# Substitutions in an antibody Fv modelled against Phi 11 orf35

The target was Phi 11 orf35 from Staphylococcus aureus.

Target sequence, possibly a single domain: MPEIIGIVKVDFTDLEDNRHVYMKGHVYPRKGYDPTDERIKALASVENKRNEQMIYIVNDKLTKKNLSK

Starting Fv, numbered sequentially along each chain: VH: EVQLVQSGAEVKKPGDSLKISCKGSGYTFTSYAIGWVRQKPGKGLEWMGIIDPEDSDTRYSPSSLGQVSISVDKSISTAYLQWSSLKASDTAMYYCARASDKSGVNVFSQAFEYWGQGTLVTVSS VL: QSVLTQPPSVSAAPGQKVTISCSGSNSNIDFLGASWYQQLPETAPKLLIYENNKRASGIPDRFSGSKSGTSATLGITGLQTGDEADYYCGTFDVSLFAYVFGTGTKVTVL

Co-folded model of the target and the binder:
């Protein structure tokens, strides 16, 4: 079950995901990609090569139907 | 040419089940998400949730989570909203709306370009 | 407690201009901008403006939109009796991870 981790804040090409292009407002990660924790931290902070936050971290579990809840 | 056609008005009693429909035509159904929007009598618009018809990936508003189910049957280009046990507070107009952006990388949209005509659901004893 | 707040009503004479505000936050309008919807009496909503200031197909240029920080504004010039409707802003809120509509504004043509 792919989890939505973030919403793209600025357009970027993800070299760690075969140059997939993310546009502002897209979900991160794309379906079928499993990013590392380090990659998520880099994209969600300004401490990266672009010196800007590229994704906004979200809580996907608040919006999904769960049979046990 | 894009059309969203909803099922007819419903008059129900508390405790009844209900499934209302929204059939899309004039576009590739699986390419765009379908959202559901409720409007209680005399009130504003309230987003309930959205579904990506490609894989049935579904997201709900906090108030709708656990209260309704959103689903699709892509073989007939139709989205559904259903309740297992209606309450009087479910009395409302229900709209389906198609997202402006193609689905695939976006399960939700910043805007809803096409809207169904609405389905009035009245729940009273 | 409303995420996107609008004035309940505005009114003006035919030919005049009205503006409708939508007060949001850093998690919605400031981040992703706003869209605007018109709901004529007893009809489904209709998209007017998306991405803050872009008109949807078939929408006349007397409808305009803008954004400043956490707020969005819809402008209607040359007000006509056919413009009497409820108007809603809308956007995605990343903190709620949900789409939200504004509280709605009734436009009355005097």
């Amino acid at each position: 079950m792919p989890e939505i981790i973030g919403i793209v804040k600025v357009d970027f090409t993800d070299l760690e995901d075969n140059r997939h292009v993310y546009m502002k407002g897209h979900v991160y990660p794309r379906k079928g990609y499993d990013p590392t924790d380090e990659r998520i931290k880099a994209l969600a902070s300004v401490e990266n090569k672009r010196n800007e936050q590229m994704i906004y971290i979200v809580n996907d579990k608040l919006t999904k139907k769960n049979l046990s809840k | 040419e894009v059309q969203l056609v909803q099922s007819g008005a419903e008059v129900k009693k508390p405790g009844d089940s209900l499934k209302i429909s929204c059939k899309g035509s004039g576009y590739t159904f699986t390419s765009y998400a379908i959202g559901w929007v409720r409007q209680k009598p005399g009130k504003g618009l309230e987003w309930m949730g959205i579904i990506d018809p490609e894989d049935s990936d579904t997201r709900y508003s906090p108030s709708s989570l656990g209260q309704v189910s959103i689903s699709v049957d892509k073989s007939i280009s139709t989205a559904y909203l259903q309740w297992s046990s209606l309450k009087a507070s479910d009395t409302a107009m229900y709209y389906c709306a198609r997202a402006s952006d193609k689905s695939g990388v976006n399960v939700f949209s910043q805007a809803f370009e096409y809207w169904g005509q609405g389905t009035l659901v009245t729940v009273s004893s | 407690q409303s995420v996107l707040t609008q004035p309940p009503s505005v009114s003006a004479a035919p030919g005049q201009k009205v503006t409708i505000s939508c007060s949001g936050s850093n998690s919605n309008i400031d981040f992703l901008g706003a869209s605007w919807y018109q709901q004529l009496p007893e009809t489904a909503p209709k998209l007017l403006i998306y991405e803050n200031n872009k008109r949807a197909s078939g929408i006349p240029d007397r409808f305009s939109g803008s954004k400043s920080g956490t707020s969005a504004t819809l402008g209607i010039t040359g007000l006509q009796t056919g413009d009497e409707a409820d108007y809603y802003c809308g956007t995605f809120d990343v903190s709620l991870f949900a789409y939200v509509f504004g509280t709605g504004t009734k436009v009355t043509v005097l």

All structures and effects on binding described here were computed with a model, and none was measured.

## 1. Light F92L and V94I

The first design made two substitutions in CDR-L3. Light F92 had no stable contact with the target, while light V94 rested against target I7 and Y56. The pair was predicted to be neutral, so the starting Fv remained the parent sequence.

In a shifted pose, light L92 grazed target I7, and light I94 kept I7 but left Y56. Heavy F108 came away from target I7 and V27, while heavy N106 gained a hydrogen bond to the backbone of target G25. These gains and losses may have cancelled.

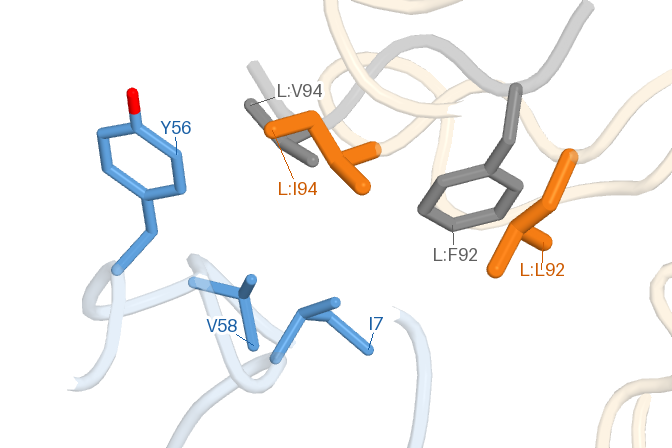
Light V94I and F92L, with old side chains in gray, new ones in orange, and target I7, Y56 and V58 in blue. Throughout, dashed lines are the polar contacts of just the one model drawn; the text goes by what most predictions agree on, which may be fewer bonds.

## 2. Heavy V105Y with light V94L and F97N

Heavy V105, in CDR-H3, lay against target H26. Light V94 touched target I7 and Y56, and light F97 spanned target I4, I7, V58, D60 and T63. Replacing all three was predicted to be deleterious, and the parent sequence stood.

No reliable pose emerged, so the new contacts were unknown. A small, polar asparagine plausibly suited the largely hydrophobic patch under light F97 poorly, but the other substitutions could also have contributed.

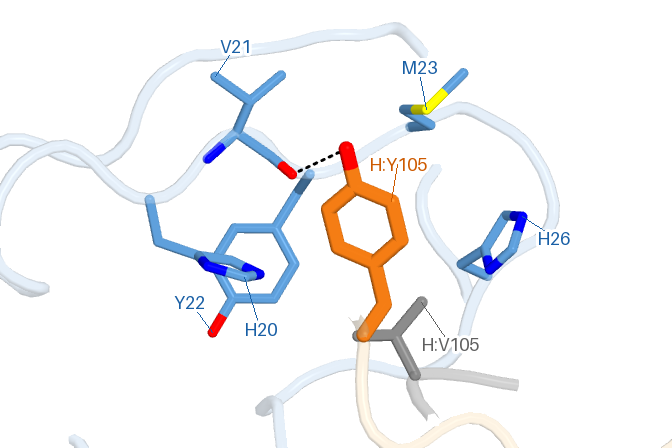
Heavy V105Y with target H20, V21, Y22, M23 and H26.

## 3. Heavy G104A and Q110M with light L32R

In CDR-H3, heavy G104 brushed target K31, and heavy Q110 brushed target K24 and G25. Light L32, in CDR-L1, leaned on target K24. The combination was predicted to be harmful and was dropped.

This Fv could not be placed on the target with confidence. An arginine beside target K24 might have brought charge repulsion, though that was an inference from the old contacts alone.

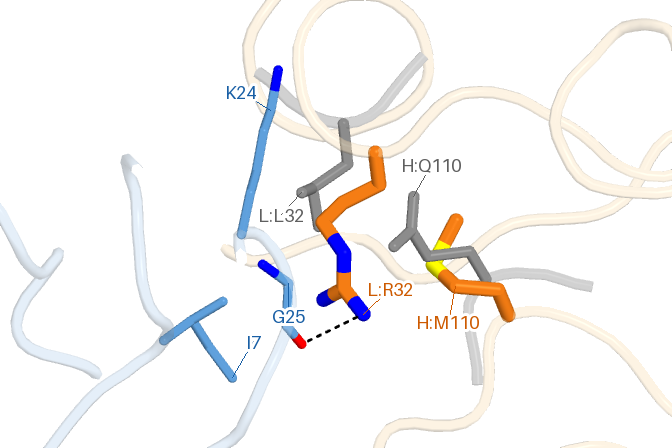
Light L32R and heavy Q110M with target I7, K24 and G25.

## 4. Heavy V105N

This design changed only heavy V105, exchanging the hydrophobic side chain on target H26 for an amide. The effect was predicted to be neutral, and valine was retained.

Heavy N105 lay against target R30 instead. One contact apparently stood in for the other, suggesting that the position did not strictly need a hydrophobic residue.

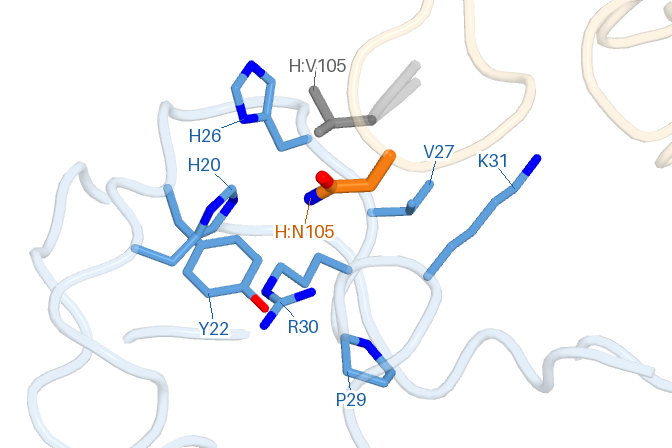
Heavy V105N with nearby target residues, including H26, V27 and R30.

## 5. Heavy F108G with light S95D

The ring of heavy F108 covered target I7 and V27, whereas light S95 only just reached target Y56. Together the substitutions were predicted to be beneficial, and both entered the parent sequence.

The pose shifted. Heavy G108 formed a backbone-to-backbone hydrogen bond with target G25, and light D95 hydrogen-bonded to target Y56, although light F31 lost target I7. Removing the ring may have let CDR-H3 approach the target strand, and a carboxylate is a good acceptor for a tyrosine hydroxyl. Neither substitution was tested alone, so the credit could not be divided.

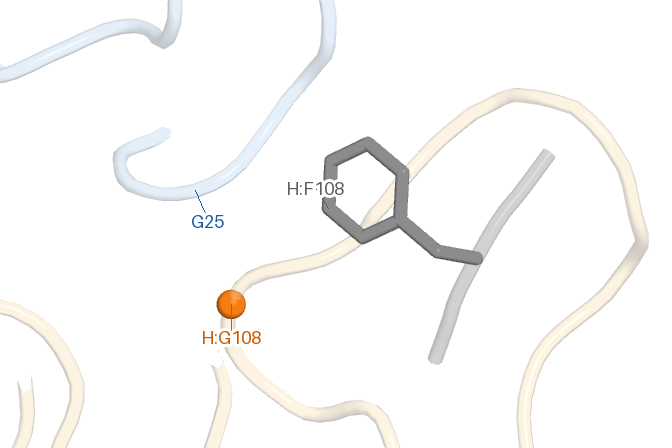
Heavy F108G near target G25, with the old binder laid onto the new pose.

## 6. Light L32Q and F97L

In the new parent sequence, light L32 skimmed target G25, and light F97 sat on target I4, I7 and V58. These substitutions were predicted to be deleterious and were not kept.

Light Q32 made only faint contact with target I7 and G25. Light L97 touched target V58, D60 and T63 but neither isoleucine, and light F31 traded packing against target K24 for I7. Leucine may have been too small to cover the hydrophobic patch, consistent with the asparagine in design 2, though neither design isolated this position.

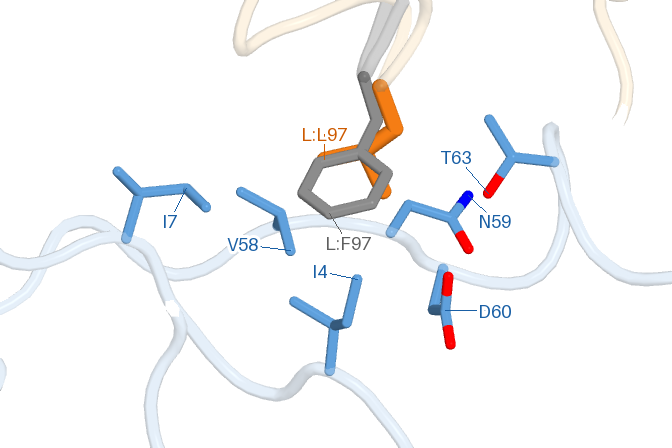
Light F97L with target I4, I7, V58, N59, D60 and T63.

## 7. Light F31Y

Light F31, in CDR-L1, nestled among target V8, K9, K24 and Y56 and made a backbone hydrogen bond to K24. Adding a hydroxyl to its ring was predicted to be severely harmful, so phenylalanine stayed.

There was no trustworthy pose to inspect. The site may have lacked either room for the hydroxyl or a partner to satisfy it once buried.

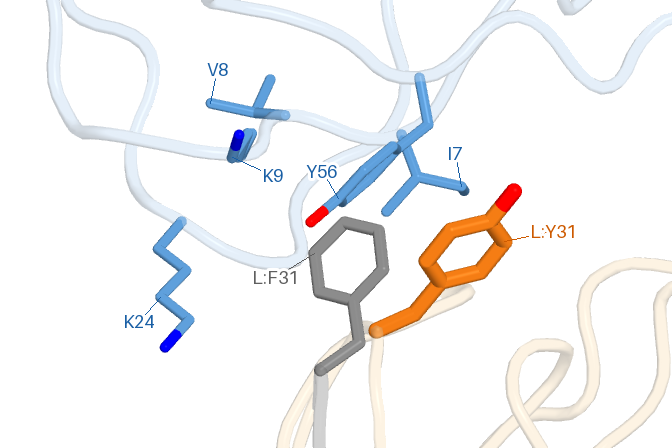
Light F31Y with target I7, V8, K9, K24 and Y56.

## 8. Light F31L

The same phenylalanine, still contacting target V8, K9, K24 and Y56, next became leucine. This was predicted to be harmful, though less so than tyrosine, and the parent sequence was unchanged.

In an altered pose, light L31 kept target K9, Y56 and the backbone hydrogen bond, but no longer packed against target V8 or K24. Hydrophobicity alone seemed insufficient: the site probably favored the size and flat shape of an unsubstituted ring.

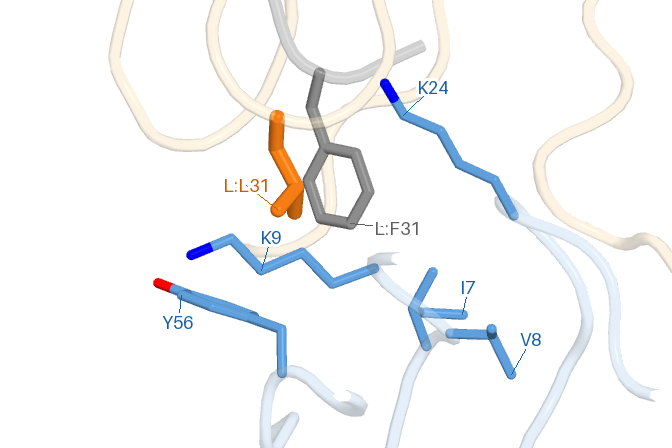
Light F31L with target I7, V8, K9, K24 and Y56.

## 9. Heavy V107N and G108H

Heavy V107 packed against target I7 and V27, and both it and heavy G108 made backbone-to-backbone hydrogen bonds with target G25. Changing the two was predicted to be deleterious, and neither substitution was carried forward.

Heavy N107 scarcely met target G25. Heavy H108 contacted target I7 and G25 and hydrogen-bonded to the G25 backbone, and heavy D57 gained packing against target K31. However, heavy V105 and N106 both left target H26, and V105 lost its backbone bond to target V27. The pair probably disturbed how the loop lay along the strand.

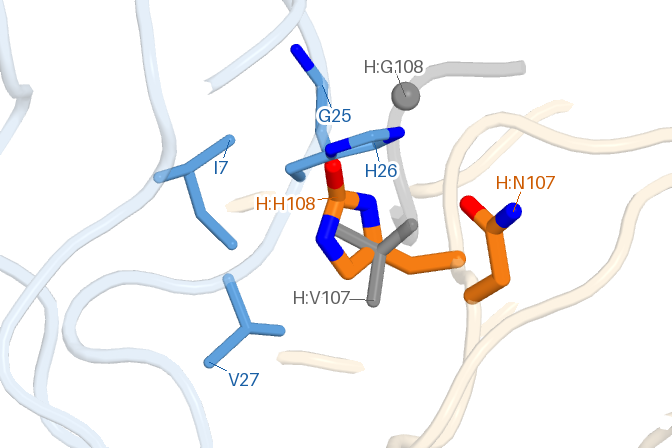
Heavy G108H and V107N with target I7, G25, H26 and V27, the old binder laid onto the new pose.

## 10. Heavy F112L

Heavy F112, further along CDR-H3, made no lasting contact with the target. Leucine there was predicted to be helpful and joined the parent sequence.

Heavy L112 had no stable contact either. Light F31 regained target I7, while the salt bridge from heavy D52 to target K31 and the backbone bond from heavy G108 to target G25 disappeared. These contacts did not clearly explain the gain, which may have come indirectly through loop shape.

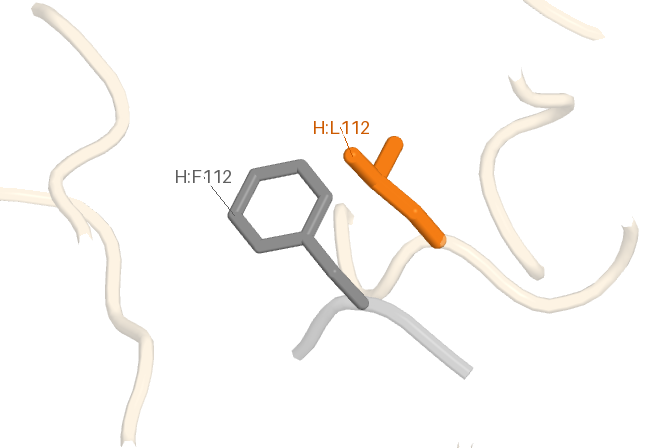
Heavy F112L, with no target residue close enough to be drawn.

## 11. Heavy R59E and G108R

At this stage heavy R59, in CDR-H2, lightly touched target I4 and T63, and heavy G108 grazed target G25. The double substitution was predicted to be harmful and was set aside.

Heavy E59 had no persistent target contact, while heavy R108 lay against target K24 and G25. Heavy D52 recovered its salt bridge to target K31, and heavy V107 gained packing against target G25, so added contacts did not guarantee improvement. Repulsion between heavy R108 and target K24, or heavy E59 and target D60, might have outweighed them.

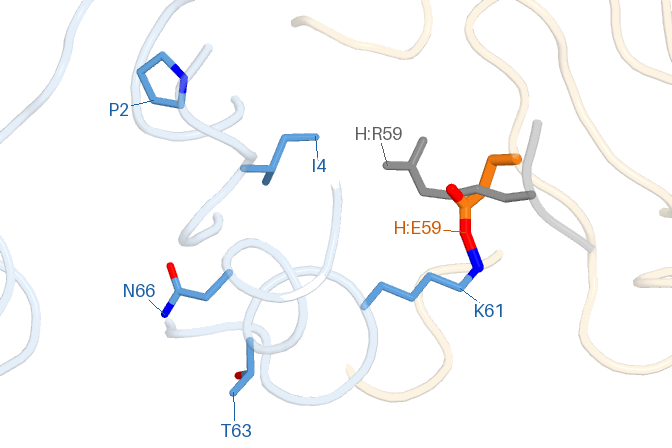
Heavy R59E with target P2, I4, K61, T63 and N66.

## 12. Heavy A33S, S100K and A111Y

Heavy A33 lay in CDR-H1 and heavy S100 and A111 in CDR-H3, none in steady contact with the target. The trio was predicted to be beneficial, and all three passed into the parent sequence.

The new residues also stayed off the target, and heavy N106 lost its packing against target G25. The contacts offered no explanation, although an effect within the Fv was possible.

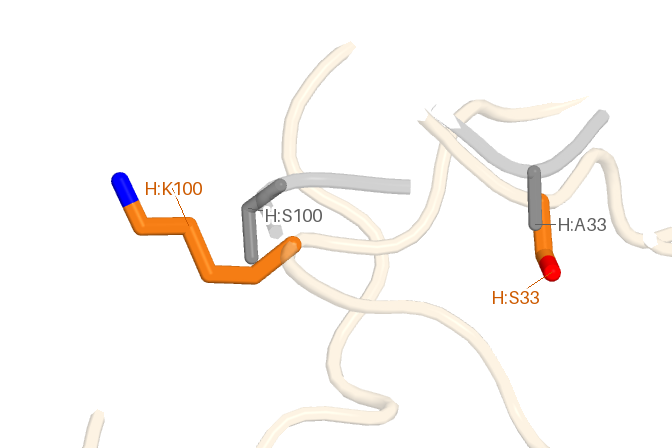
Heavy A33S and S100K, with no target residue near enough to be drawn.

## 13. Heavy N106Y with light F31Q and D95F

Heavy N106 rested on target H26, and light D95 hydrogen-bonded to target Y56. Light F31 contacted target I7, V8, K9, K24 and Y56, with its backbone bond to K24. This design was predicted to be strongly deleterious, leaving the parent sequence in place.

No dependable pose was obtained. Designs 7 and 8 made the loss of light F31 a likely cause, but light D95F also removed a hydrogen-bond acceptor, and heavy N106Y added bulk.

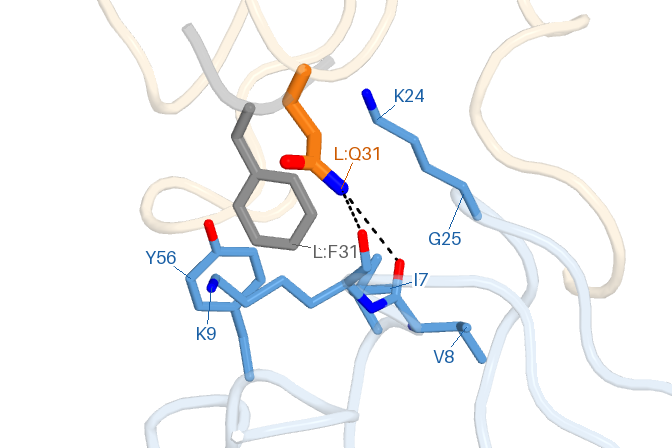
Light F31Q with target I7, V8, K9, K24, G25 and Y56.

## 14. Heavy V105L and N106Y

The backbone of heavy V105 was hydrogen-bonded to that of target V27, and heavy N106 touched target H26. Enlarging both side chains was predicted to be harmful, and the smaller residues were kept.

Heavy L105 preserved the backbone bond, and heavy Y106 packed against target G25 and H26. No lost contact accounted for the result, so crowding in the loop remained only a guess.

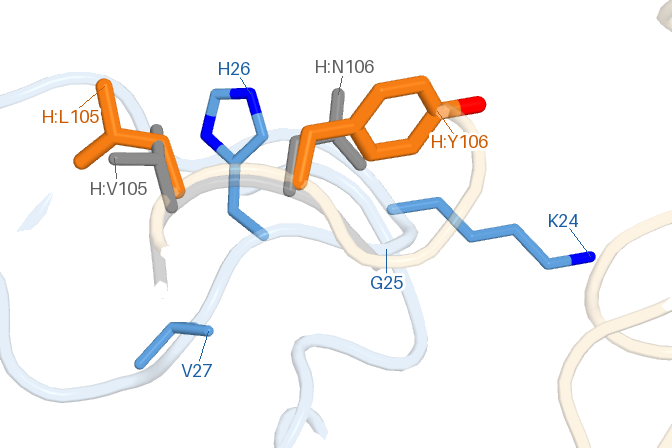
Heavy N106Y and V105L with target K24, G25, H26 and V27.

## 15. Heavy T58S and E113G

Heavy T58, in CDR-H2, made marginal contact with target L67, while heavy E113, in CDR-H3, had no stable target partner. The two substitutions were predicted to be helpful and were adopted.

Heavy S58 only brushed target T63 and K64, and heavy G113 stayed clear of the target. Beside the serine, however, heavy D57 gained a salt bridge to target K64, and heavy R59 packed against target D60 and hydrogen-bonded to its backbone. CDR-H2 may have settled more closely against the target helix, though either substitution could have been responsible.

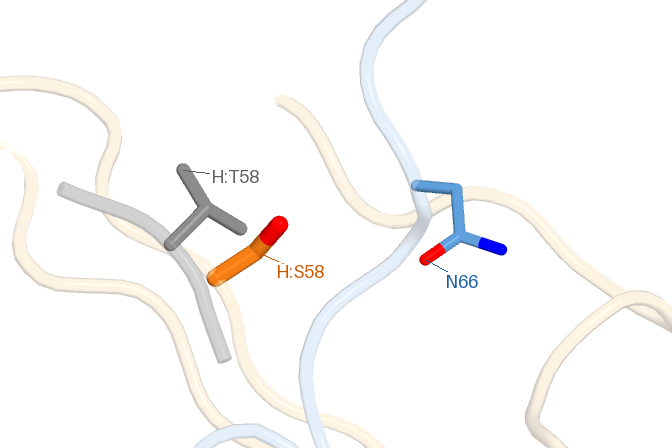
Heavy T58S with target N66.

## The final design and what the target favored

Design 15 was the best overall, and its accumulated substitutions were predicted to be strongly beneficial relative to the start. It carried heavy A33S, T58S, S100K, F108G, A111Y, F112L and E113G, plus light S95D.

Final sequence: VH: EVQLVQSGAEVKKPGDSLKISCKGSGYTFTSYSIGWVRQKPGKGLEWMGIIDPEDSDSRYSPSSLGQVSISVDKSISTAYLQWSSLKASDTAMYYCARAKDKSGVNVGSQYLGYWGQGTLVTVSS VL: QSVLTQPPSVSAAPGQKVTISCSGSNSNIDFLGASWYQQLPETAPKLLIYENNKRASGIPDRFSGSKSGTSATLGITGLQTGDEADYYCGTFDVDLFAYVFGTGTKVTVL

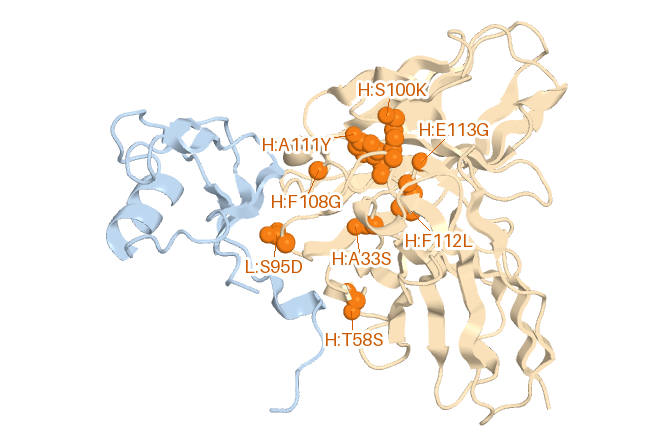
The whole final complex, with the target in pale blue, the binder in pale orange, and side chains that differ from the start as orange spheres.

In this confidently modelled interface, the light chain supplied much of the hydrophobic packing. The predictions most clearly favored phenylalanine at light 31, against target I7, V8, K9, K24 and Y56. On evidence from combined substitutions, they also favored phenylalanine at light 97, over target I4, I7 and V58, and an acceptor such as aspartate at light 95 for target Y56. Light V94 added packing against target I7 and Y56.

In the heavy chain, the predictions favored compact residues at 105 to 108. Heavy V105 and V107 bonded through their backbones to target V27 and G25, with V107 also covering target I7 and heavy N106 lying against target G25 and H26. Heavy D57 and R59 offered complementary charges to target K64 and D60, while the unvaried framework residues heavy Y60, L65 and S69 contacted the stretch from target T63 to K65. Several gains came from positions with no steady target contact, making these worth exploring too.

The predictions argued against replacing light F31, even with tyrosine. More tentatively, they disfavored shrinking light F97, making heavy 107 polar, crowding heavy 105 to 108, reversing the charge of heavy R59, and placing arginine beside target K24.